The target was a TetR family transcriptional regulator from Klenkia soli.

Target sequence: MVHVPVVRADRIRNRGAIVAAARELLGDPGSELTMDGIAVRAGVAVGTLYRHFPTKTDLVQAVLAETVTELADLAEAARDRVRDGADPWQQLVDFFVTIAQGPSASRTVAEAARALGVADDDTGPVDPAADRAVRALAETLAASRDAGLVRPDVDLADLFLVMVQAPDRHRPAERDRYMQLVAQGLRLGR

Starting minibinder sequence: MSQETAQKIAELFLEWYKYAKEGNKEKAQEIYKEMMEILKKEAKDNPSAEFLMFMLSIFKKALF

The predicted pose of the binder on its target:
Amino acid sequence: MVHVPVVRADRIRNRGAIVAAARELLGDPGSELTMDGIAVRAGVAVGTLYRHFPTKTDLVQAVLAETVTELADLAEAARDRVRDGADPWQQLVDFFVTIAQGPSASRTVAEAARALGVADDDTGPVDPAADRAVRALAETLAASRDAGLVRPDVDLADLFLVMVQAPDRHRPAERDRYMQLVAQGLRLGR
Amino acid sequence: MSQETAQKIAELFLEWYKYAKEGNKEKAQEIYKEMMEILKKEAKDNPSAEFLMFMLSIFKKALF
């Protein structure tokens, strides 16, 4: 009957472990997100969890922020590959295919934001990570246009429209074919 | 998501994007709310609607 001490070593890694545990639980169909369950999954005491995140809303907001940061990192990596000579249209297409196929990250965060209403609040300043993501994608799209690889009137908004009509991720063969056809149809100079 | 619903979302998104680019925040916000309400109902059982809610929130946070 030995309880695990969770004091010092866990404090250094605890915030990251808590957010990761919350993301996993939010993505699990049928699971209810509880602070106790998150603490167990993260390997921390419940008191430690509440020190980092006084409310469940605080924790959900941190999960959303981390997910948007990861999106921004992916977008900037695509931009950086373009700066290193990669095909900018292919990088943009690959980015959207990647985020559309990542069910736990985007699905989990979107479901949590919908359930808690967090995602539709417009009272805050521009989210720096969202701004990083969109600027990197805009640069990659601009490089595609400047290289003559895509119609000059294609905008990031058109890519949203493409995704509205796409088969969902549970039909991956149809989705892949759809994305290939649309990407080829928009591409110039094949 | 039904084809009728997907077409409605696409139409609302184009209208939203137009007002967002013009700087008409009040109209853009009205349309954003309408889109999110539709997508929220769809997202109960529809992973496409979940993804679109996420993408729409990112566009809104970055464009305003």
């Amino acid at each position: 009957m030995v309880h695990v001490p969770v004091v010092r070593a866990d404090r250094i890694r605890n915030r990251g472990a808590i957010v990761a545990a919350a993301r996993e639980l939010l993505g699990d169909p049928g699971s209810e997100l509880t602070m106790d369950g998150i603490a167990v999954r993260a390997g921390v005491a419940v008191g430690t969890l509440y020190r980092h995140f006084p409310t469940k809303t605080d924790l959900v907001q941190a999960v959303l922020a981390e997910t948007v940061t990861e999106l921004a990192d992916l977008a900037e990596a695509a931009r950086d590959r373009v700066r290193d000579g990669a095909d900018p249209w292919q990088q943009l297409v690959d980015f959207f295919v990647t985020i559309a196929q990542g069910p736990s990250a985007s699905r989990t965060v979107a479901e949590a934001a919908r359930a808690l209403g967090v995602a539709d609040d417009d009272t805050g300043p521009v989210d720096p990570a969202a701004d990083r993501a969109v600027r990197a994608l805009a640069e990659t799209l601009a490089a595609s246009r400047d290289a003559g690889l895509v119609r000059p009137d294609v905008d990031l908004a058109d890519l949203f429209l493409v995704m509205v009509q796409a088969p969902d991720r549970h039909r991956p063969a149809e989705r892949d074919r759809y994305m290939q056809l649309v990407a080829q149809g928009l591409r110039l100079g094949r | 998501m039904s084809q009728e619903t997907a077409q409605k979302i696409a139409e609302l998104f184009l209208e939203w994007y137009k007002y967002a680019k013009e700087g008409n925040k009040e109209k853009a916000q009205e349309i954003y709310k309408e889109m999110m309400e539709i997508l929220k109902k769809e997202a109960k059982d529809n992973p496409s609607a979940e993804f679109l809610m996420f993408m729409l929130s990112i566009f809104k946070k970055a464009l305003f």

All structures and binding outcomes described here were computed, and none was measured experimentally.

## Step 1: Phe54Leu

Phe54Leu shortened a side chain in binder helix 3 that lay against target Thr67, Leu71 and Val109. Predicted affinity was essentially unchanged, and the starting design remained the reference, the best design so far. Leucine retained the contacts with Leu71 and Val109, suggesting that this patch did not require an aromatic ring.

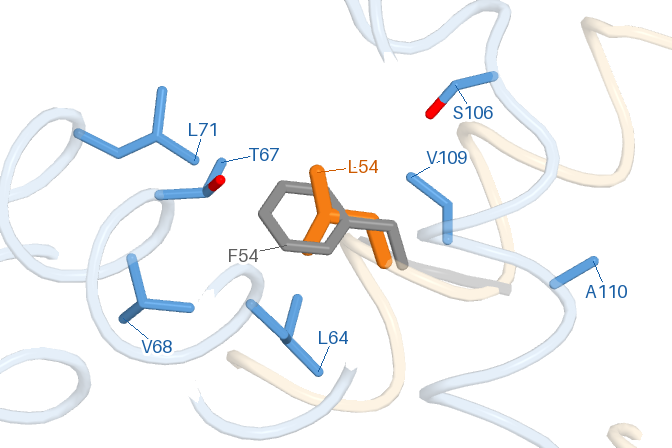
Phe54Leu near target Thr67, Leu71 and Val109, with the old side chain gray, the new one orange and target residues blue. Only one of the repeated predictions is pictured each time, with dashes for its possible hydrogen bonds; the text follows the consensus of the predictions, so the two can differ.

## Step 2: Leu14Met + Ser48Phe

Binder Leu14, in helix 1, rested on target Leu161, while Ser48, in helix 3, grazed target Ala166, Pro167 and Asp168. Leu14Met + Ser48Phe ranked worse and was discarded. The complex could not be modelled reliably, leaving the cause unknown.

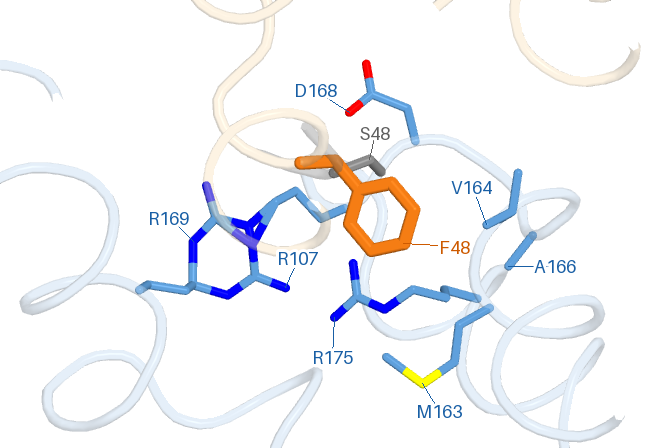
Ser48Phe near target Met163, Ala166 and Asp168.

## Step 3: Phe13Met + Leu56Ile + Phe64Leu

Phe13Met + Leu56Ile + Phe64Leu altered two binder residues flanking target Phe160, namely Phe13 (also against target Ala157) and Leu56, along with the terminal Phe64, which skimmed target Val126. Predicted affinity decreased, and the reference stood. The binder's placement was uncertain, and no single replacement could be blamed.

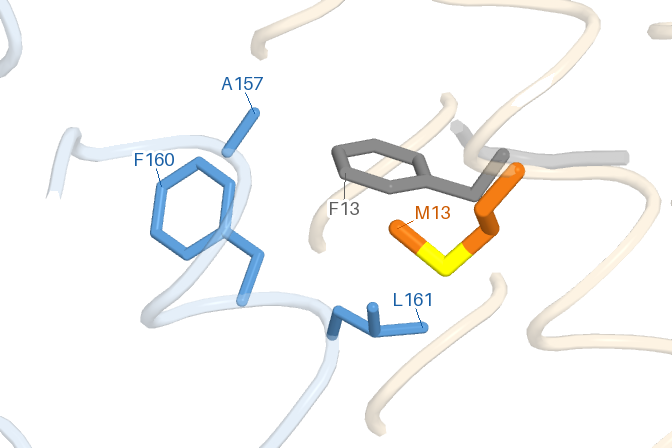
Phe13Met beside target Ala157, Phe160 and Leu161.

## Step 4: Ser57Ile

Ser57Ile replaced a small polar residue in helix 3 that had no consistent target contact. It was computed to be favorable and became the reference. Isoleucine reached target Val109, and binder Met53 met target Ala110. The gain probably came from covering nonpolar surface that serine had left unused.

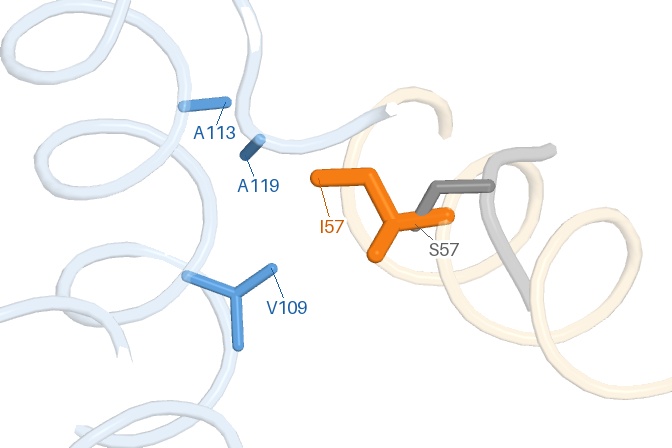
Ser57Ile near target Val109, Ala113 and Ala119.

## Step 5: Phe54Trp

Phe54Trp enlarged the ring that now sat among target Leu71, Ile99, Ser106 and Val109. The variant ranked worse and was dropped. Tryptophan kept the hydrophobic partners but lost Ser106. Since leucine had been tolerated, the indole may have been too bulky for this site.

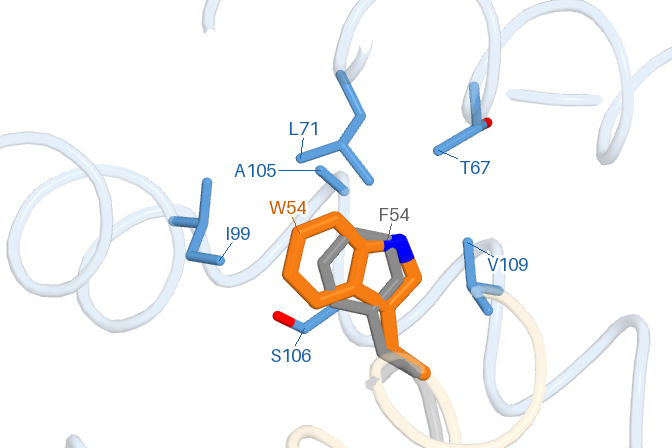
Phe54Trp among target Leu71, Ile99, Ser106 and Val109.

## Step 6: Met55Ser + Lys60His

In binder helix 3, Met55 touched target Ile99 and Phe160, and Lys60 hydrogen-bonded to the backbone of target Asp120. Met55Ser + Lys60His decreased predicted affinity and was not kept. Serine retained only Phe160, and histidine found no steady partner. Either loss could have outweighed a new salt bridge from binder Lys61 to target Asp122.

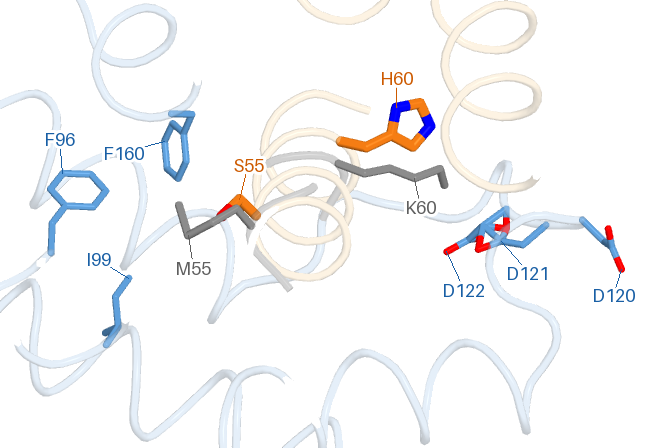
Met55Ser + Lys60His with target Ile99, Asp120 and Phe160.

## Step 7: Phe59Lys

Phe59Lys introduced a charge where helix 3 met target Leu156 and Phe160. Predicted affinity decreased sharply, and the reference was retained. No dependable model of the complex emerged, but the cost of burying a charge against hydrophobic side chains offered a plausible explanation.

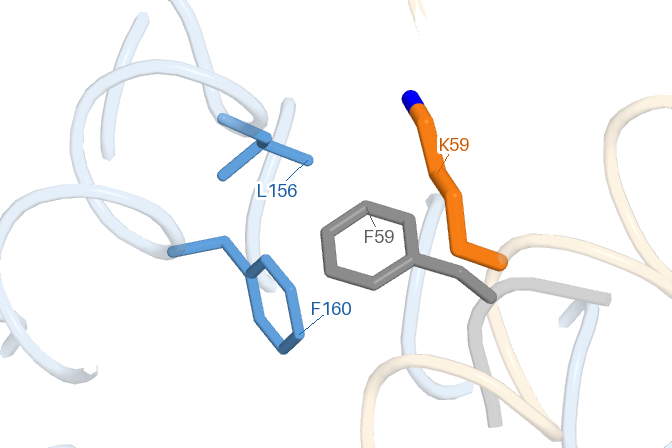
Phe59Lys beside target Leu156 and Phe160.

## Step 8: Phe54Leu + Leu63Tyr

Phe54Leu + Leu63Tyr revisited the ring lying against target Leu71, Ile99, Ser106 and Val109, and changed a helix 3 leucine that brushed target Val126. The pair ranked better and was carried forward. Leu54 exchanged target Ile99 for Ala105, Tyr63 remained peripheral, and binder Phe64 formed a backbone hydrogen bond with target Gly124. Phe54Leu alone had been neutral, hinting at a role for tyrosine, although that comparison predated Ser57Ile.

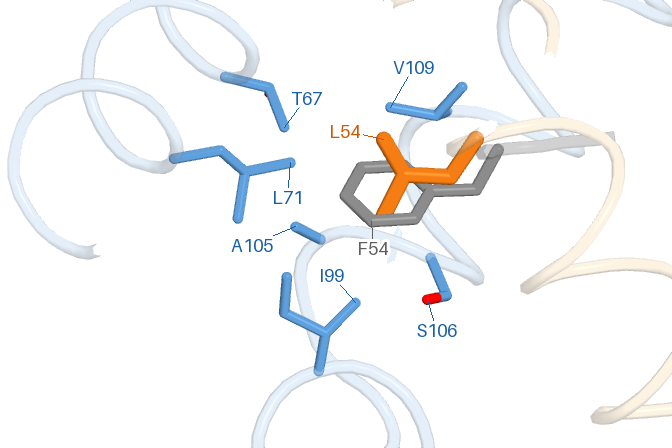
Phe54Leu among target Leu71, Ala105, Ser106 and Val109.

## Step 9: Asp45Glu + Phe51Gly + Met55Leu

Binder Asp45, in helix 2, formed a salt bridge with target Arg107. In helix 3, Phe51 touched target Phe96, Ile99, Ala100 and Met163, and Met55 touched target Phe96 and Phe160. With Asp45Glu + Phe51Gly + Met55Leu, predicted affinity increased, giving a new reference.

The salt bridge disappeared and Gly51 scarcely reached Ile99, but Leu55 spanned Phe96, Ile99, Phe160 and Met163. Removing the ring may have let leucine settle into this hydrophobic patch, though the individual contributions were not separated.

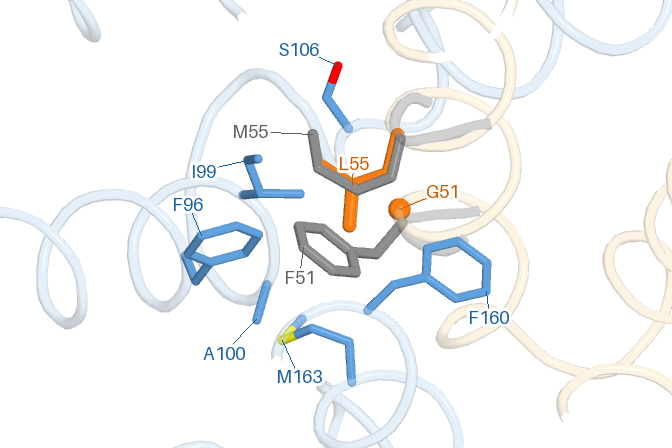
Phe51Gly + Met55Leu near target Phe96, Ile99, Phe160 and Met163.

## Step 10: Ala10Ser + Lys40Tyr

Ala10Ser + Lys40Tyr changed a helix 1 alanine in marginal contact with target Leu161 and a helix 2 lysine lying along target Arg114. The combination was computed to be favorable and was adopted. Ser10 made only light contacts, whereas Tyr40 covered target Glu111, Arg114 and Ala115, and binder Lys21 gained a salt bridge to target Asp155. A broad, uncharged ring may have suited the arginine's surroundings better than lysine, but neither replacement was tested alone.

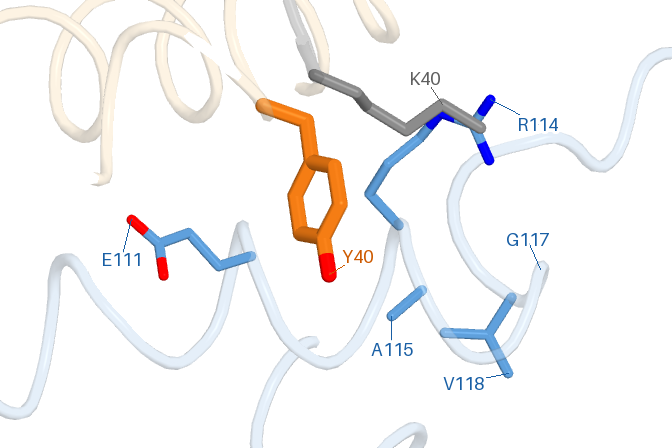
Lys40Tyr beside target Glu111, Arg114 and Ala115.

## Step 11: Asn46Phe + Phe59Leu + Ala62Leu

Binder loop residue Asn46 grazed target Asp168, while Phe59 met target Val134 and Leu156, and Ala62 met target Ala130 and Val134. Asn46Phe + Phe59Leu + Ala62Leu ranked about level with the reference, which stayed. Phe46 leaned on Asp168, Leu59 on target Leu156 and Phe160, and Leu62 on Val134. Unlike lysine, leucine preserved the hydrophobic character of position 59, which probably explained its tolerance.

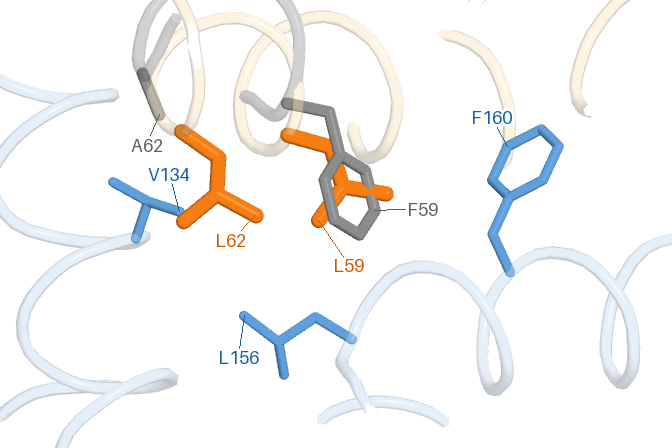
Phe59Leu + Ala62Leu near target Val134, Leu156 and Phe160, with the old binder superimposed on the new pose.

## Step 12: Tyr32Arg + Gly51Leu

Tyr32, in binder helix 2, touched target Ala119 and hydrogen-bonded to its backbone, while Gly51 only skimmed target Ile99 and Arg107. Tyr32Arg + Gly51Leu was computed to be unfavorable and was set aside. Arg32 bonded instead to the backbone of target Gly117, Leu51 contacted Ile99, and binder Leu55 lost target Phe96. Renewed bulk at position 51 may have displaced Leu55, although losing the tyrosine could also have been responsible.

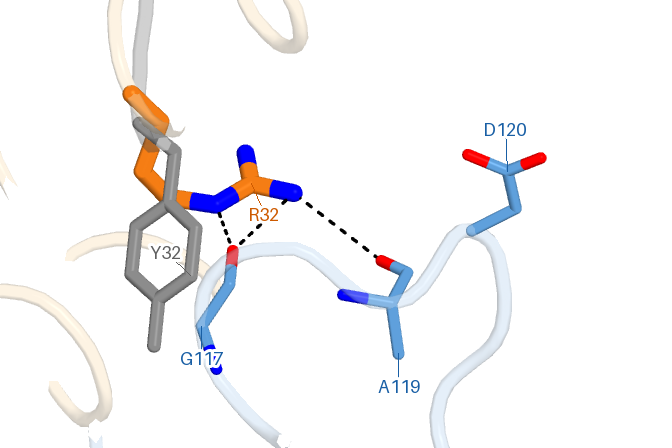
Tyr32Arg near target Gly117, Ala119 and Asp120.

## Step 13: Gln29Lys + Glu50Phe

Gln29Lys + Glu50Phe replaced a helix 2 glutamine hydrogen-bonded to the backbone of target Asp120, and a helix 3 glutamate touching target Arg107 near the similarly charged Glu111. Predicted affinity hardly moved, and neither replacement was kept. Phe50 reached target Ala105, Val109 and Ala110, but Lys29 lost the hydrogen bond, so gains and losses may have cancelled.

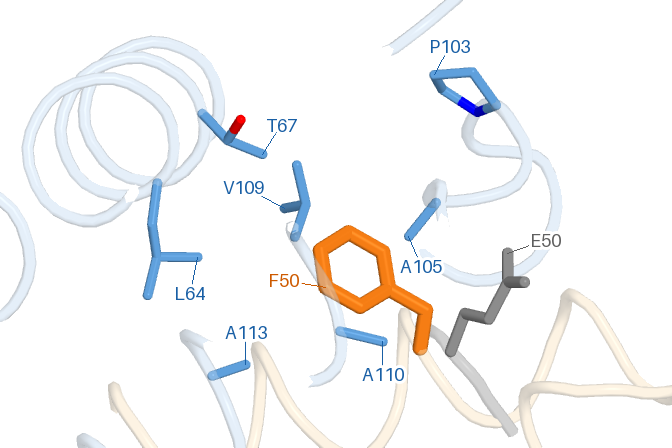
Glu50Phe near target Ala105, Val109 and Ala110.

## Step 14: Glu50Ala

Glu50Ala trimmed the same glutamate, still beside target Arg107 and Glu111, to a methyl group. This design ranked better and became the reference. The binder shifted, bringing Ala50 against target Pro103 and Ser106. Binder Met1 and Ser10 gained hydrogen bonds to target Asp168 and Gln165, respectively, while the Lys21 salt bridge was lost. Relief of charge repulsion and the new seating may both have helped, though removing the charge had brought no net gain in step 13.

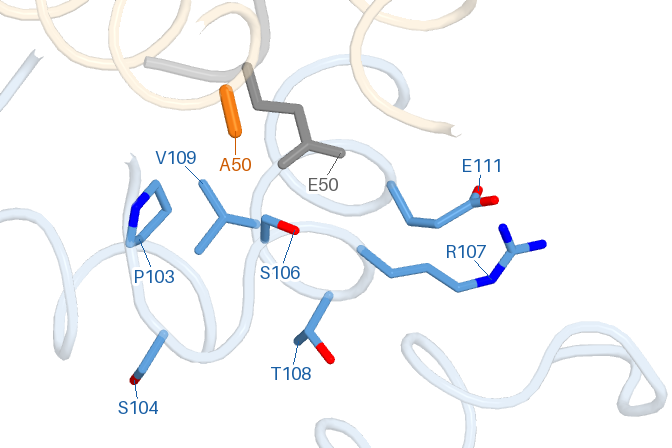
Glu50Ala near target Pro103, Ser106, Arg107 and Glu111.

## Step 15: Ala6Thr + Tyr40Asp

Ala6, in binder helix 1, brushed target Val164 and Gln165, while Tyr40 covered target Ala110, Glu111 and Arg114 and hydrogen-bonded to Glu111. Predicted affinity decreased with Ala6Thr + Tyr40Asp, and the reference held. The binder moved again, and Thr6 engaged its neighbours more fully, but Asp40 rested only on Arg114 and placed a negative charge near Glu111. Repulsion and loss of the ring were plausible causes, though not isolated.

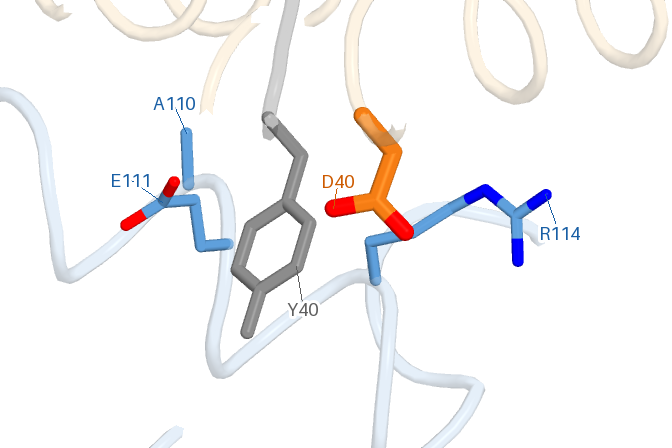
Tyr40Asp beside target Ala110, Glu111 and Arg114.

## Step 16: Ala50Arg + Phe59Met

Ala50Arg + Phe59Met changed the alanine against target Pro103 and Ser106 and the ring against target Phe96, Leu156 and Phe160. The pair was computed to be roughly neutral and was not adopted. Met59 preserved the ring's partners, and Arg50 touched target Ala105 and Ser106 despite the nearby positive charge of Arg107. Position 50 therefore did not appear strictly to require a small, uncharged residue.

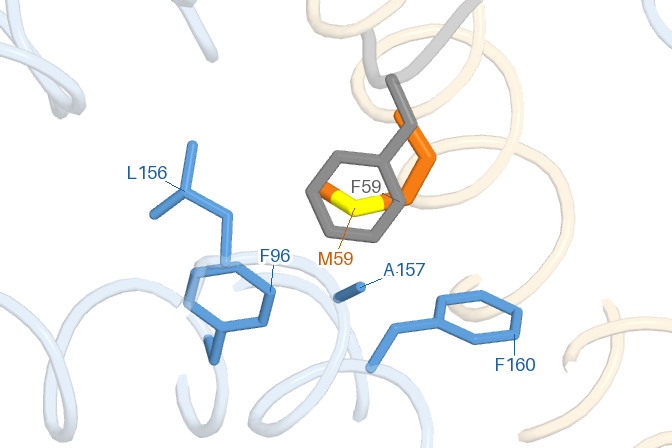
Phe59Met among target Phe96, Leu156 and Phe160.

## The resulting design

The best design came from step 14 and ranked far better than the start, with a confidently predicted interface. It carried Ala10Ser + Lys40Tyr + Asp45Glu + Glu50Ala + Phe51Gly + Phe54Leu + Met55Leu + Ser57Ile + Leu63Tyr.

Final sequence: MSQETAQKISELFLEWYKYAKEGNKEKAQEIYKEMMEILYKEAKENPSAAGLMLLLIIFKKAYF

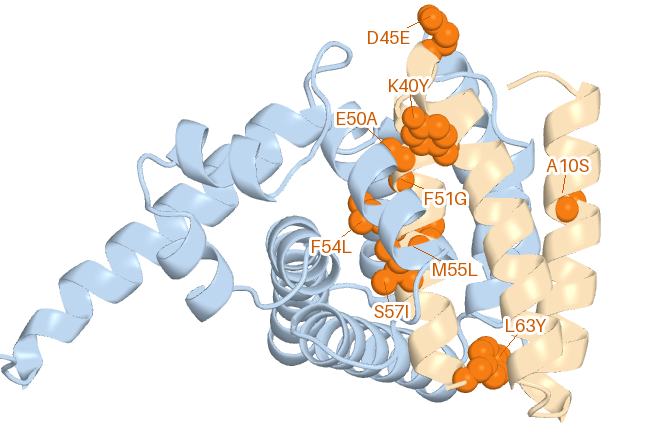
The final complex, with the target pale blue, the binder pale orange and side chains differing from the start as orange spheres.

The predictions favored a hydrophobic face on binder helix 3. Leu52, Leu55, Leu56 and Phe59 surrounded target Phe160, while Leu54, Ile57 and Ile58 covered the surface around target Leu64, Leu71 and Val109. Moderate aliphatic side chains suited positions 54, 55 and 57, and position 59 accepted phenylalanine, leucine or methionine in the combinations tried. Alanine was favored over glutamate at position 50, and glycine was accommodated at 51 alongside Leu55.

On the flanks, the best-ranked design kept hydrophobic Phe13 and Leu14 against target Leu161, and an uncharged aromatic residue, Tyr40, across target Glu111 and Arg114. The predictions argued most strongly against lysine at binder position 59, and also against tryptophan at 54. With less certainty, because other replacements accompanied them, they disfavored serine at 55, leucine at 51 and aspartate at 40.